Student: What is the starting design, and how does it sit? The target is a DNA-binding protein from Actinomycetes, or possibly one domain of it.

Target sequence: MGEELPSWGELAAQLIGLVEVRLLDPLEILLESHSDLSRVRGRVVERAGAWALALLGEDEVLARHTAIRLVITLYPGDGGFDPPPGWWQTPLGQVMVRRVGHPAAESVSYAVAGAMLGITRQGVHDLVTRGKLDRHENGGVTTASVQRRITSSAGRDTRPRVSREEAIGEPGE

Starting 80-residue minibinder: MEELSEEEFEEFLKESMEILKKIAKMKSLEEILEFFERKGYDLDEAIAYINENIDVFGQKGIQVLFKLEKLFMKLRRARR

Backbone model:
């Protein structure tokens, strides 16, 4: 509970939704036609199923590679990768926590650390106070210590997963 | 084989980061391609090496891997 990877179905659904919202909807607006993309939508459904299998599979190299490429493609930008805390609780976010960690930052806010660990911000504070997480000199918690916590022991499951609306994810500020 | 020492891994990560810094300052695709040819640096091999040894590279390796994958995708688009 809480620390388990998402189901294949939940993950595939999020990936389909992300492709639709972030890539296909903008393209349809620019092309002013929906019929040109029906084959693409079918291929996206098929590919999202395959991506979800790779992300949840036992081949760690493939899972990590797939996760990184999906994030780069779906969340493009030169400024790194900074999604809001709720994103880390989505199916793809949970996969990212397990397979990758934070791909771009040396430190994260207590809120983001809590989301990645499945605990509250107070829980993060308690772990820092007990020396179980390392504070970064520039503020926040080091991503290395967050990842060590994830690999050595799963944090306690705190609250239910985020809603379906959050599973689409909003770009980080 | 004997595992690389922590110092050897840190040197590899540092070299990869220096390459990324140099590329970030280059202003054209042609300049970047000439750099790769001159140095003999194989981006695909670097990505694979880090990914296959991520348990030793840790989060520093993840961050280098992410930047190298972004560079790979930029170069792929530029080859059109």
């Amino acid at each position: 509970m809480g620390e388990e990877l998402p189901s294949w179905g939940e993950l595939a659904a999020q990936l389909i939704g992300l492709v639709e919202v972030r890539l296909l909807d903008p393209l349809e607006i620019l092309l002013e036609s929906h019929s040109d993309l029906s084959r693409v939508r079918g291929r996206v459904v098929e590919r999202a199923g395959a991506w979800a299998l790779a992300l949840l599979g036992e081949d760690e190299v493939l899972a990590r590679h797939t996760a990184i490429r999906l994030v780069i493609t779906l969340y493009p930008g030169d400024g790194g990768f900074d999604p809001p805390p709720g994103w880390w609780q989505t199916p793809l976010g949970q996969v990212m926590v397990r397979r990758v960690g934070h791909p771009a930052a040396e430190s994260v806010s207590y809120a983001v650390a809590g989301a990645m660990l499945g605990i509250t911000r107070q829980g993060v504070h308690d772990l820092v106070t007990r020396g179980k997480l390392d504070r970064h000199e520039n503020g926040g918690v080091t991503t290395a210590s967050v990842q060590r916590r994830i690999t050595s022991s799963a944090g306690r499951d705190t609250r239910p997963r985020v809603s379906r609306e959050e599973a689409i994810g909003e770009p980080g500020e | 084989m004997e595992e690389l020492s922590e110092e050897e891994f840190e040197e590899f990560l540092k070299e990869s980061m220096e390459i990324l810094k140099k590329i970030a300052k280059m202003k054209s695709l042609e300049e970047i391609l000439e750099f790769f040819e001159r140095k003999g640096y194989d981006l695909d091999e670097a990505i694979a090496y880090i990914n296959e040894n991520i348990d030793v590279f840790g989060q520093k390796g993840i961050q280098v891997l992410f930047k190298l994958e972004k560079l790979f995708m930029k170069l792929r688009r530029a080859r059109r």

Tutor: Every structure here is a computed model, and every outcome a prediction rather than a measurement. The binder's fourth helix makes most of the contact. Its Phe66 sits among the target's nonpolar Ile68, Val71, Ile72, Phe81, Pro103 and Ala104, with polar contacts on either side. From the third helix, binder Asn51 and Ile54 reach target Arg64. We compare each mutant with the template, meaning the best design so far.

Student: Binder Ile62 rests against target Arg64 and Val100. Binder Glu69 touches target Ile68, hydrogen-bonds to His65 and forms a salt bridge with Arg69. Would Ile62Leu with Glu69Ala hurt the binder's grip?

Tutor: Yes, predicted binding weakens greatly, and no reliable pose emerges. Alanine cannot make glutamate's polar contacts, and leucine branches differently from isoleucine, so either swap could be responsible.

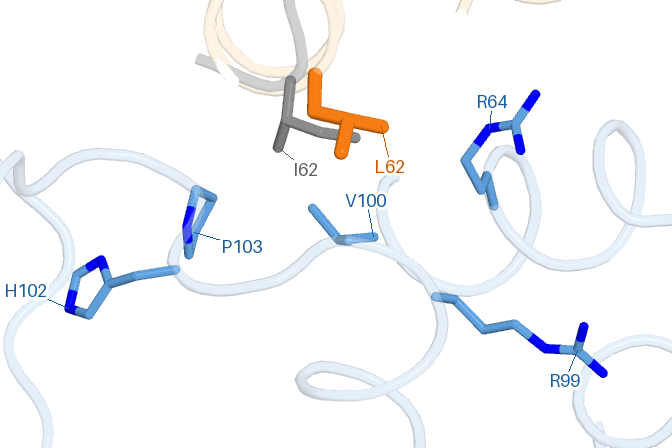
Ile62Leu is shown near target Arg64, Val100 and Pro103, with the old side chain gray, the new one orange and target residues blue. Dashes in these pictures mark polar contacts in a single prediction; the discussion ignores those that don't recur across predictions.

Student: Binder Gln63 touches target Ala104 and hydrogen-bonds to Thr143 and the Ala105 backbone. Does Gln63Phe cost us anything?

Tutor: No cost is predicted; binding roughly holds, and the template stays. The ring lies along the target loop from Pro103 to Glu106, perhaps repaying the lost hydrogen bonds through packing.

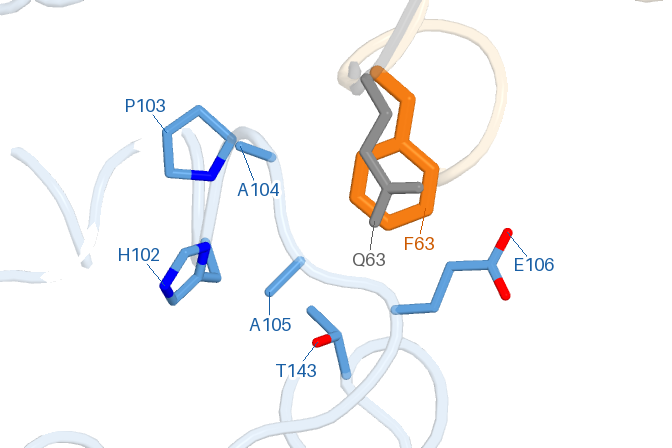
Gln63Phe is shown with target His102 through Glu106 and Thr143.

Student: Does Gln63Ser, replacing that same glutamine, disrupt association?

Tutor: No, predicted association improves, and this becomes the template. Serine only grazes target Pro103, so the contacts don't explain the gain.

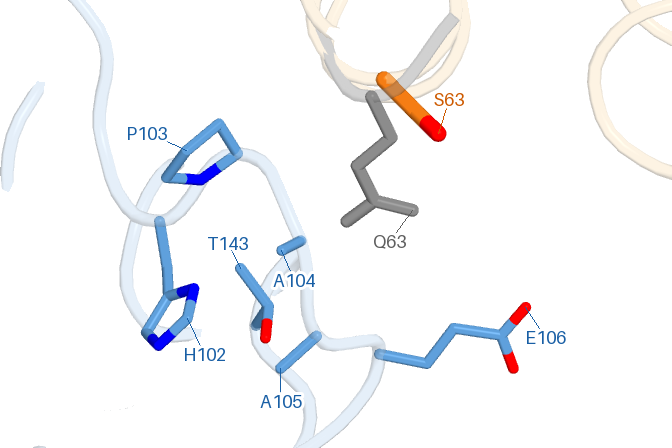
Gln63Ser is shown with target Pro103, Ala104, Ala105 and Thr143.

Student: In this template, binder Gln59 touches target Thr143 and hydrogen-bonds to the His102 backbone. In what direction, if any, would Gln59Thr with Ser63Phe move binding?

Tutor: Upward, in the prediction, and both swaps carry forward. The binder shifts, with Thr59 against target Ala144 and Phe63 along the target's Pro103 loop. Phe63 alongside Gln59 merely matches the starting design, so threonine appears to help in this setting.

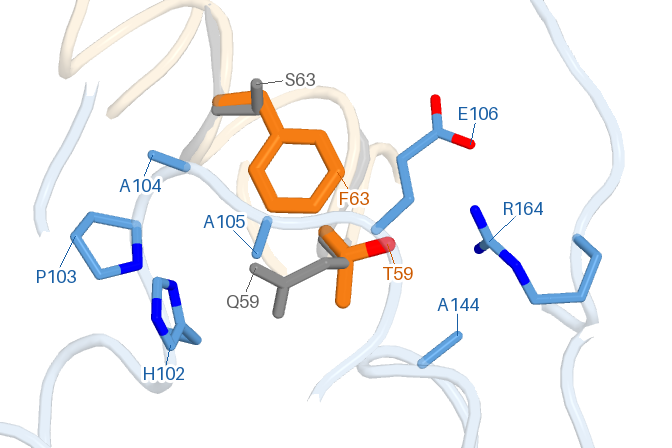
Gln59Thr and Ser63Phe are shown near target Pro103, Glu106 and Ala144, with the old binder laid onto the new pose.

Student: Binder Lys70 touches target Ile72, while Glu15 and Glu18, in the binder's first helix, have no lasting target contact. Would Glu15Asp, Glu18Asp and Lys70Phe hurt the grip?

Tutor: Yes, modelled binding is much weaker, with no dependable placement. A rigid ring may not fit where flexible lysine does, or the aspartates may destabilize their helix.

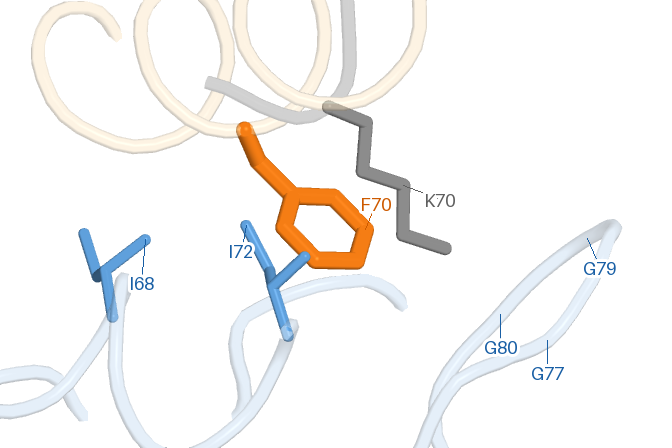
Lys70Phe is overlaid on the earlier pose near target Ile72 and Gly77.

Student: Binder Leu13 and Lys21 in the first helix and Tyr49 in the third make no steady target contact. Do Leu13Ile, Lys21Arg and Tyr49Arg cost us anything?

Tutor: Yes, a large loss is predicted, and the pose becomes uncertain. Interface contacts don't explain it; the swaps might disturb the binder's own fold.

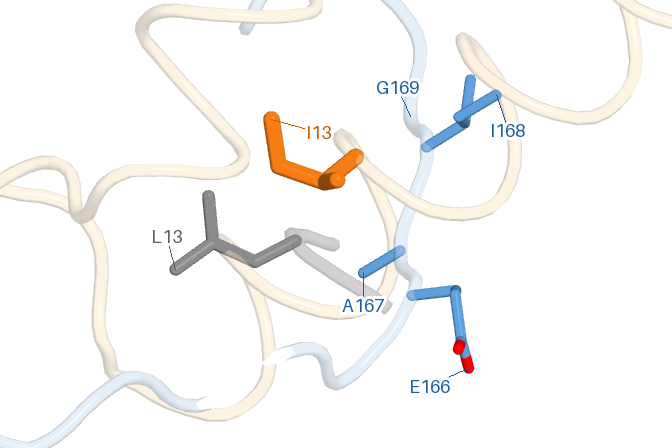
Leu13Ile is overlaid on the earlier pose near target Glu166 through Gly169.

Student: Binder Leu65 leans on target Ile68, while binder Glu18 and Ile19 have no regular partner. Do Glu18Arg, Ile19Leu and Leu65Ile disrupt association?

Tutor: Yes, severely in the model, which cannot place the binder confidently. Isoleucine branches nearer the backbone and may fit poorly at 65, but the first-helix swaps could matter as much.

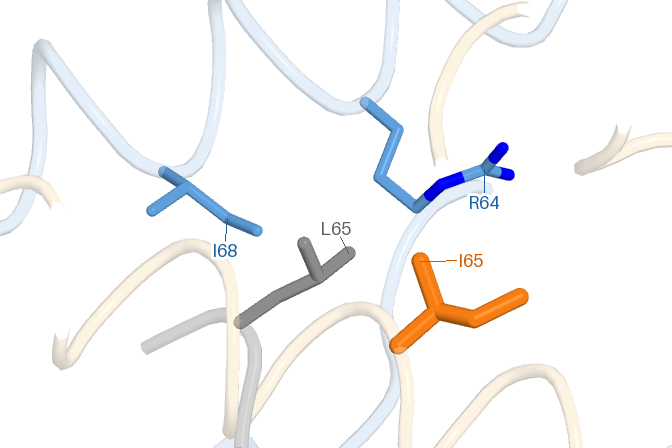
Leu65Ile is overlaid on the earlier pose beside target Arg64 and Ile68.

Student: Binder Met17, in the first helix, also lacks steady target contact. Which way, if any, would Met17Glu move binding?

Tutor: Downward, by prediction. Glutamate finds no partner either, but the pose shifts. Despite some new contacts, binder Lys60 loses its salt bridge to target Glu106, and binder Phe66 leaves target Val71. The added charge may alter how the binder's helices pack together.

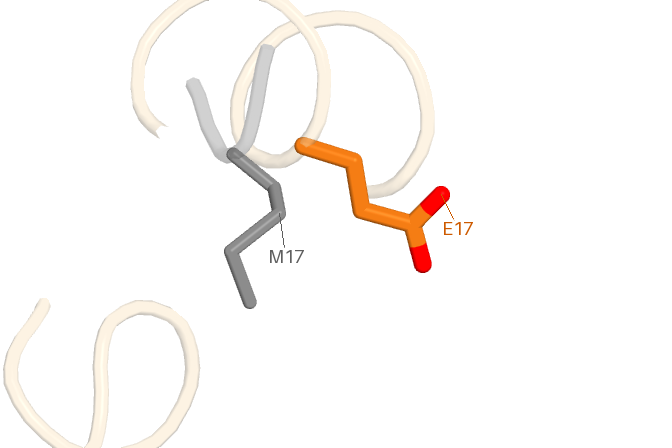
Met17Glu is shown with the old binder laid onto the new pose and no target residue close enough to draw.

Student: Binder Glu69 still meets target His65, Ile68 and Arg69. Would Glu69Tyr hurt the grip?

Tutor: Yes, predicted binding weakens sharply. Tyrosine keeps a hydrogen bond to target His65 and reaches Ile72, but gives up the Arg69 salt bridge. The binder also shifts, parting its Lys60 from target Glu106 and its Thr59 from target Ala144. Here the extra packing apparently cannot cover those losses.

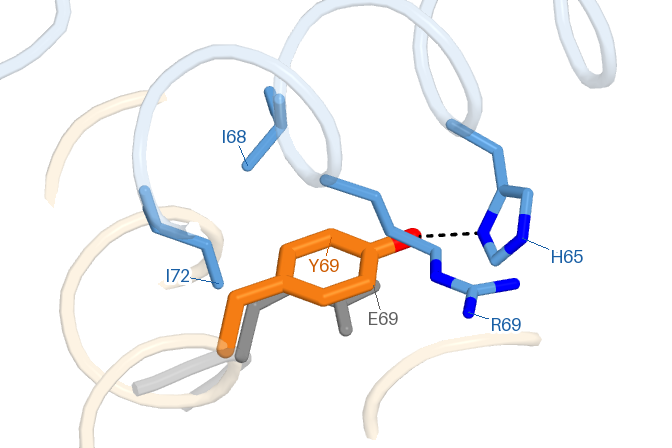
Glu69Tyr is shown with target His65, Ile68, Arg69 and Ile72.

Student: Binder Thr59 touches target Ala144, and binder Phe72, like Glu69, touches target Arg69. Do Thr59Met, Glu69Tyr and Phe72Asp cost us anything?

Tutor: No, the mutant gains predicted binding and becomes the template. In a shifted pose, Met59 spans target Thr143, Ala144 and Gln147. Tyr69 hydrogen-bonds to target His65 and lies against Ile68 and Arg69, while Asp72 has no steady partner.

Since tyrosine alone does badly, one or both companions seem to change the balance. Methionine's reach may help, or aspartate may restore negative charge in the neighbourhood of target Arg69.

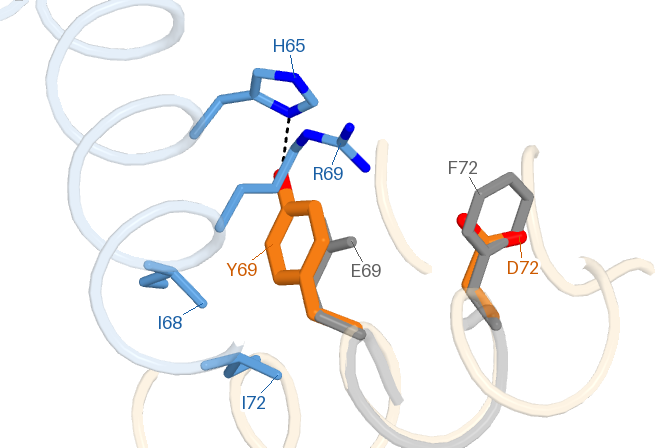
Glu69Tyr and Phe72Asp are shown with target His65, Ile68, Arg69 and Ile72.

Student: Binder Phe66 occupies the nonpolar patch, and binder Tyr69 bonds to target His65. Does Phe66Val with Tyr69Lys disrupt association?

Tutor: Yes, computed association falls steeply, leaving no trustworthy pose. Valine is probably too small to span the patch, and lysine may be repelled by target Arg69.

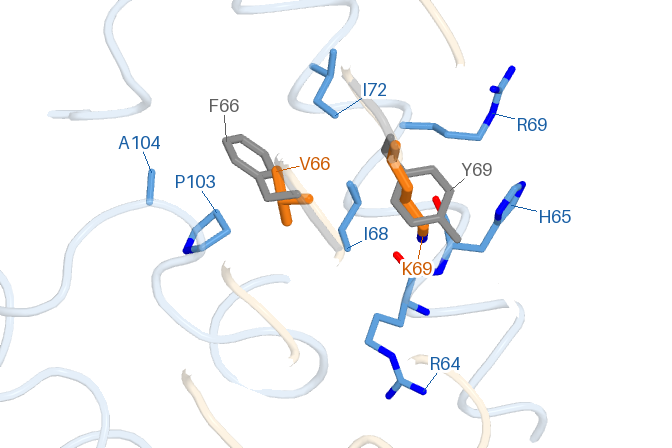
Phe66Val and Tyr69Lys are overlaid on the earlier pose near target His65, Ile68, Arg69 and Pro103.

Student: Binder Ile54 touches target Arg64, binder Met59 lies by target Ala144, and Phe66 fills its patch. Where would Ile54Arg, Met59Asp and Phe66Pro move binding?

Tutor: Far downward, the model predicts, with no convincing pose. Each swap is suspect: arginine approaches a like charge, aspartate lacks methionine's nonpolar reach, and proline removes the ring while tending to break helices.

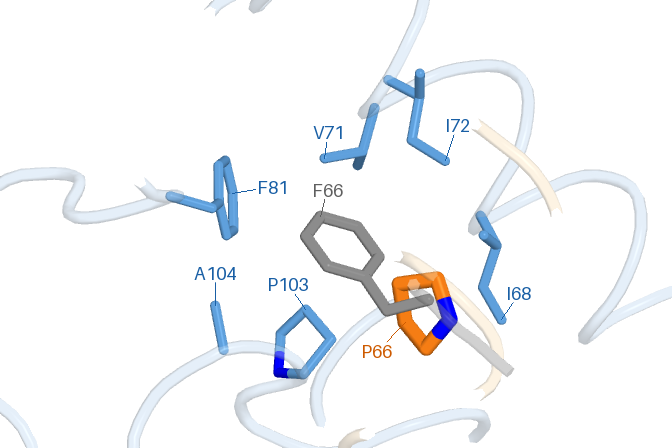
Phe66Pro is overlaid on the earlier pose among target Ile68, Val71, Ile72 and Phe81.

Student: Binder Asn51 touches target Val61 and hydrogen-bonds to Arg64 through both backbone and side chain. Binder Phe63 lines the target's Pro103 loop, and binder Tyr69 meets target His65, Ile68 and Arg69. Would Asn51Glu, Phe63Arg and Tyr69Glu hurt the grip?

Tutor: Yes, binding is expected to weaken. Arg63 gains a salt bridge to target Glu106, but position 51 loses its side-chain hydrogen bond, and Glu69 does not recover its bridge to target Arg69. The new charge pair seems insufficient compensation.

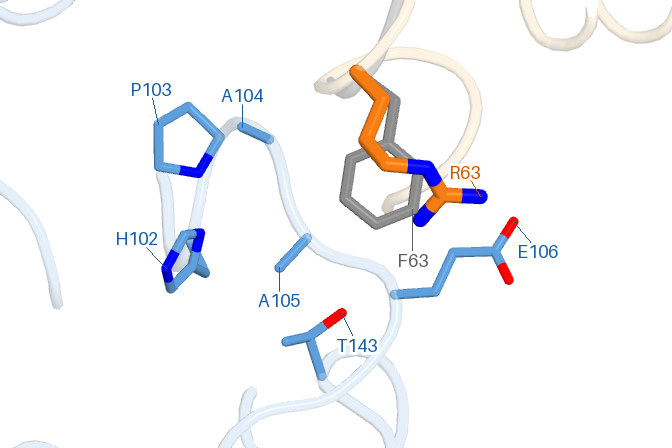
Phe63Arg is shown with target Pro103, Ala104, Ala105 and Glu106.

Student: Binder Leu65 now just brushes target Arg64 and Ile68, while Tyr69 keeps its bond to target His65. Does Leu65Gln with Tyr69Phe cost us anything?

Tutor: Yes, much predicted binding is lost, and the binder's placement is unclear. Phenylalanine lacks tyrosine's hydrogen-bonding hydroxyl, and glutamine puts a polar group where leucine may support packing. We can't separate the two.

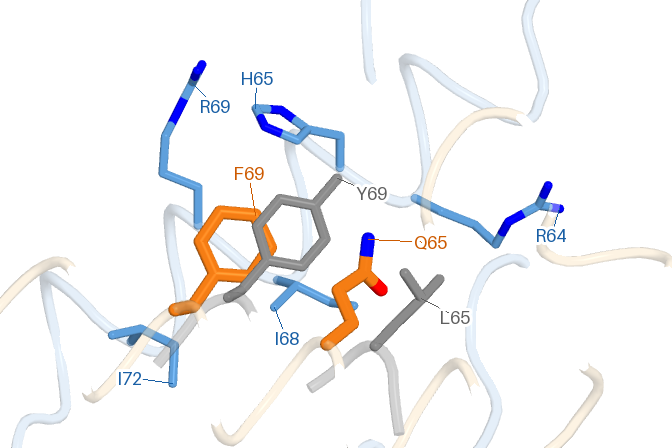
Tyr69Phe and Leu65Gln are shown with target Arg64, His65, Ile68 and Arg69.

Student: Does Asn51Glu alone, replacing the asparagine bonded to target Arg64, disrupt association?

Tutor: Yes, modelled association weakens. Glu51 forms a salt bridge with target Arg64, but the earlier hydrogen bonds disappear, as does binder Tyr69's bond to target His65. Asparagine's geometry seems to suit this spot better than an opposite charge does.

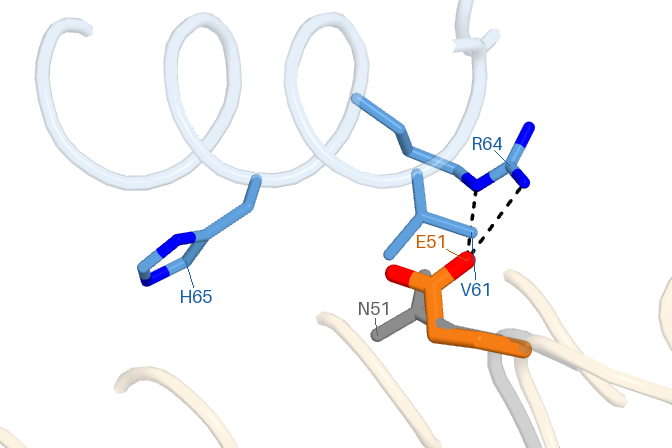
Asn51Glu is shown with target Val61, Arg64 and His65.

Student: With binder Phe66 across the nonpolar patch and Tyr69 against target His65, in what direction would Phe66Leu with Tyr69Phe move binding?

Tutor: Sharply downward, as predicted. The pose shifts, Leu66 retains only target Ile68 and Pro103, and Phe69 touches target His65 and Ile68 without a hydrogen bond. Both reduced packing and the missing hydroxyl plausibly contribute.

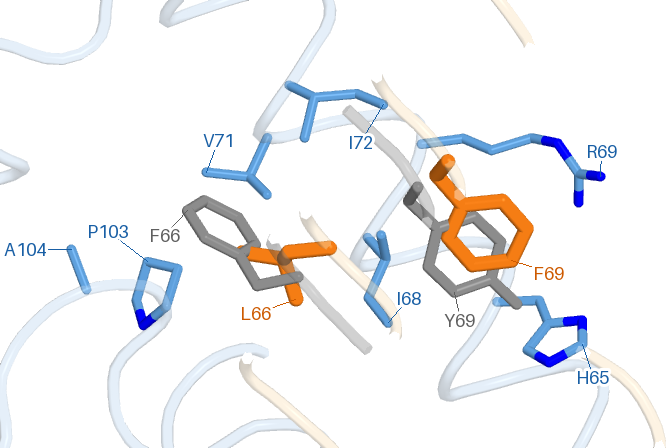
Phe66Leu and Tyr69Phe are shown with target His65, Ile68, Ile72 and Pro103.

Student: Which design comes out best overall?

Tutor: The template carrying Gln59Met, Gln63Phe, Glu69Tyr and Phe72Asp relative to the start. Its predicted binding is far better, and its interface is modelled with confidence.

Final sequence: MEELSEEEFEEFLKESMEILKKIAKMKSLEEILEFFERKGYDLDEAIAYINENIDVFGMKGIFVLFKLYKLDMKLRRARR

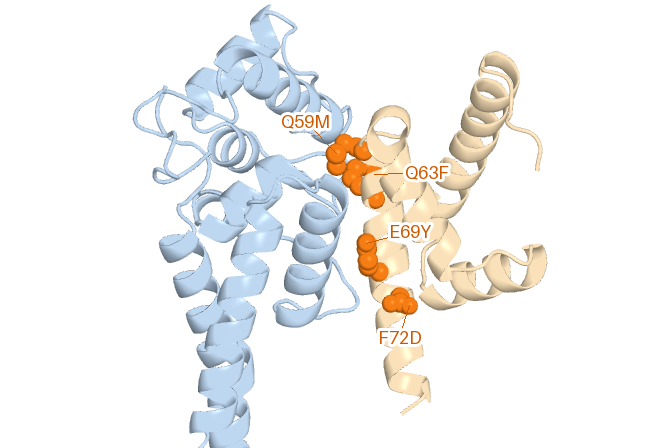
The whole final complex is shown with the target pale blue, the binder pale orange and side chains that differ from the start as orange spheres.

Student: So what does this target want from a binder?

Tutor: The predictions favor a helix presenting large side chains. At its centre, binder Phe66 covers the target's nonpolar patch around Ile68, Ile72 and Phe81. Every mutant replacing it fares far worse, though none changes it alone. Binder Phe63 lines the target's Pro103 loop, and long, nonpolar Met59 reaches target Thr143 and Gln147. At binder position 69, they favor a hydrogen bond to target His65, with tyrosine preferred only in the company of Met59 and Asp72.

At the edges, they favor neutral Asn51 against target Arg64, and the best design retains binder Lys60 paired with target Glu106 and binder Lys70 against target Ile72. They argue against shrinking position 66, putting glutamate at 17 or 51, and assuming that a binder residue without target contacts is free to change.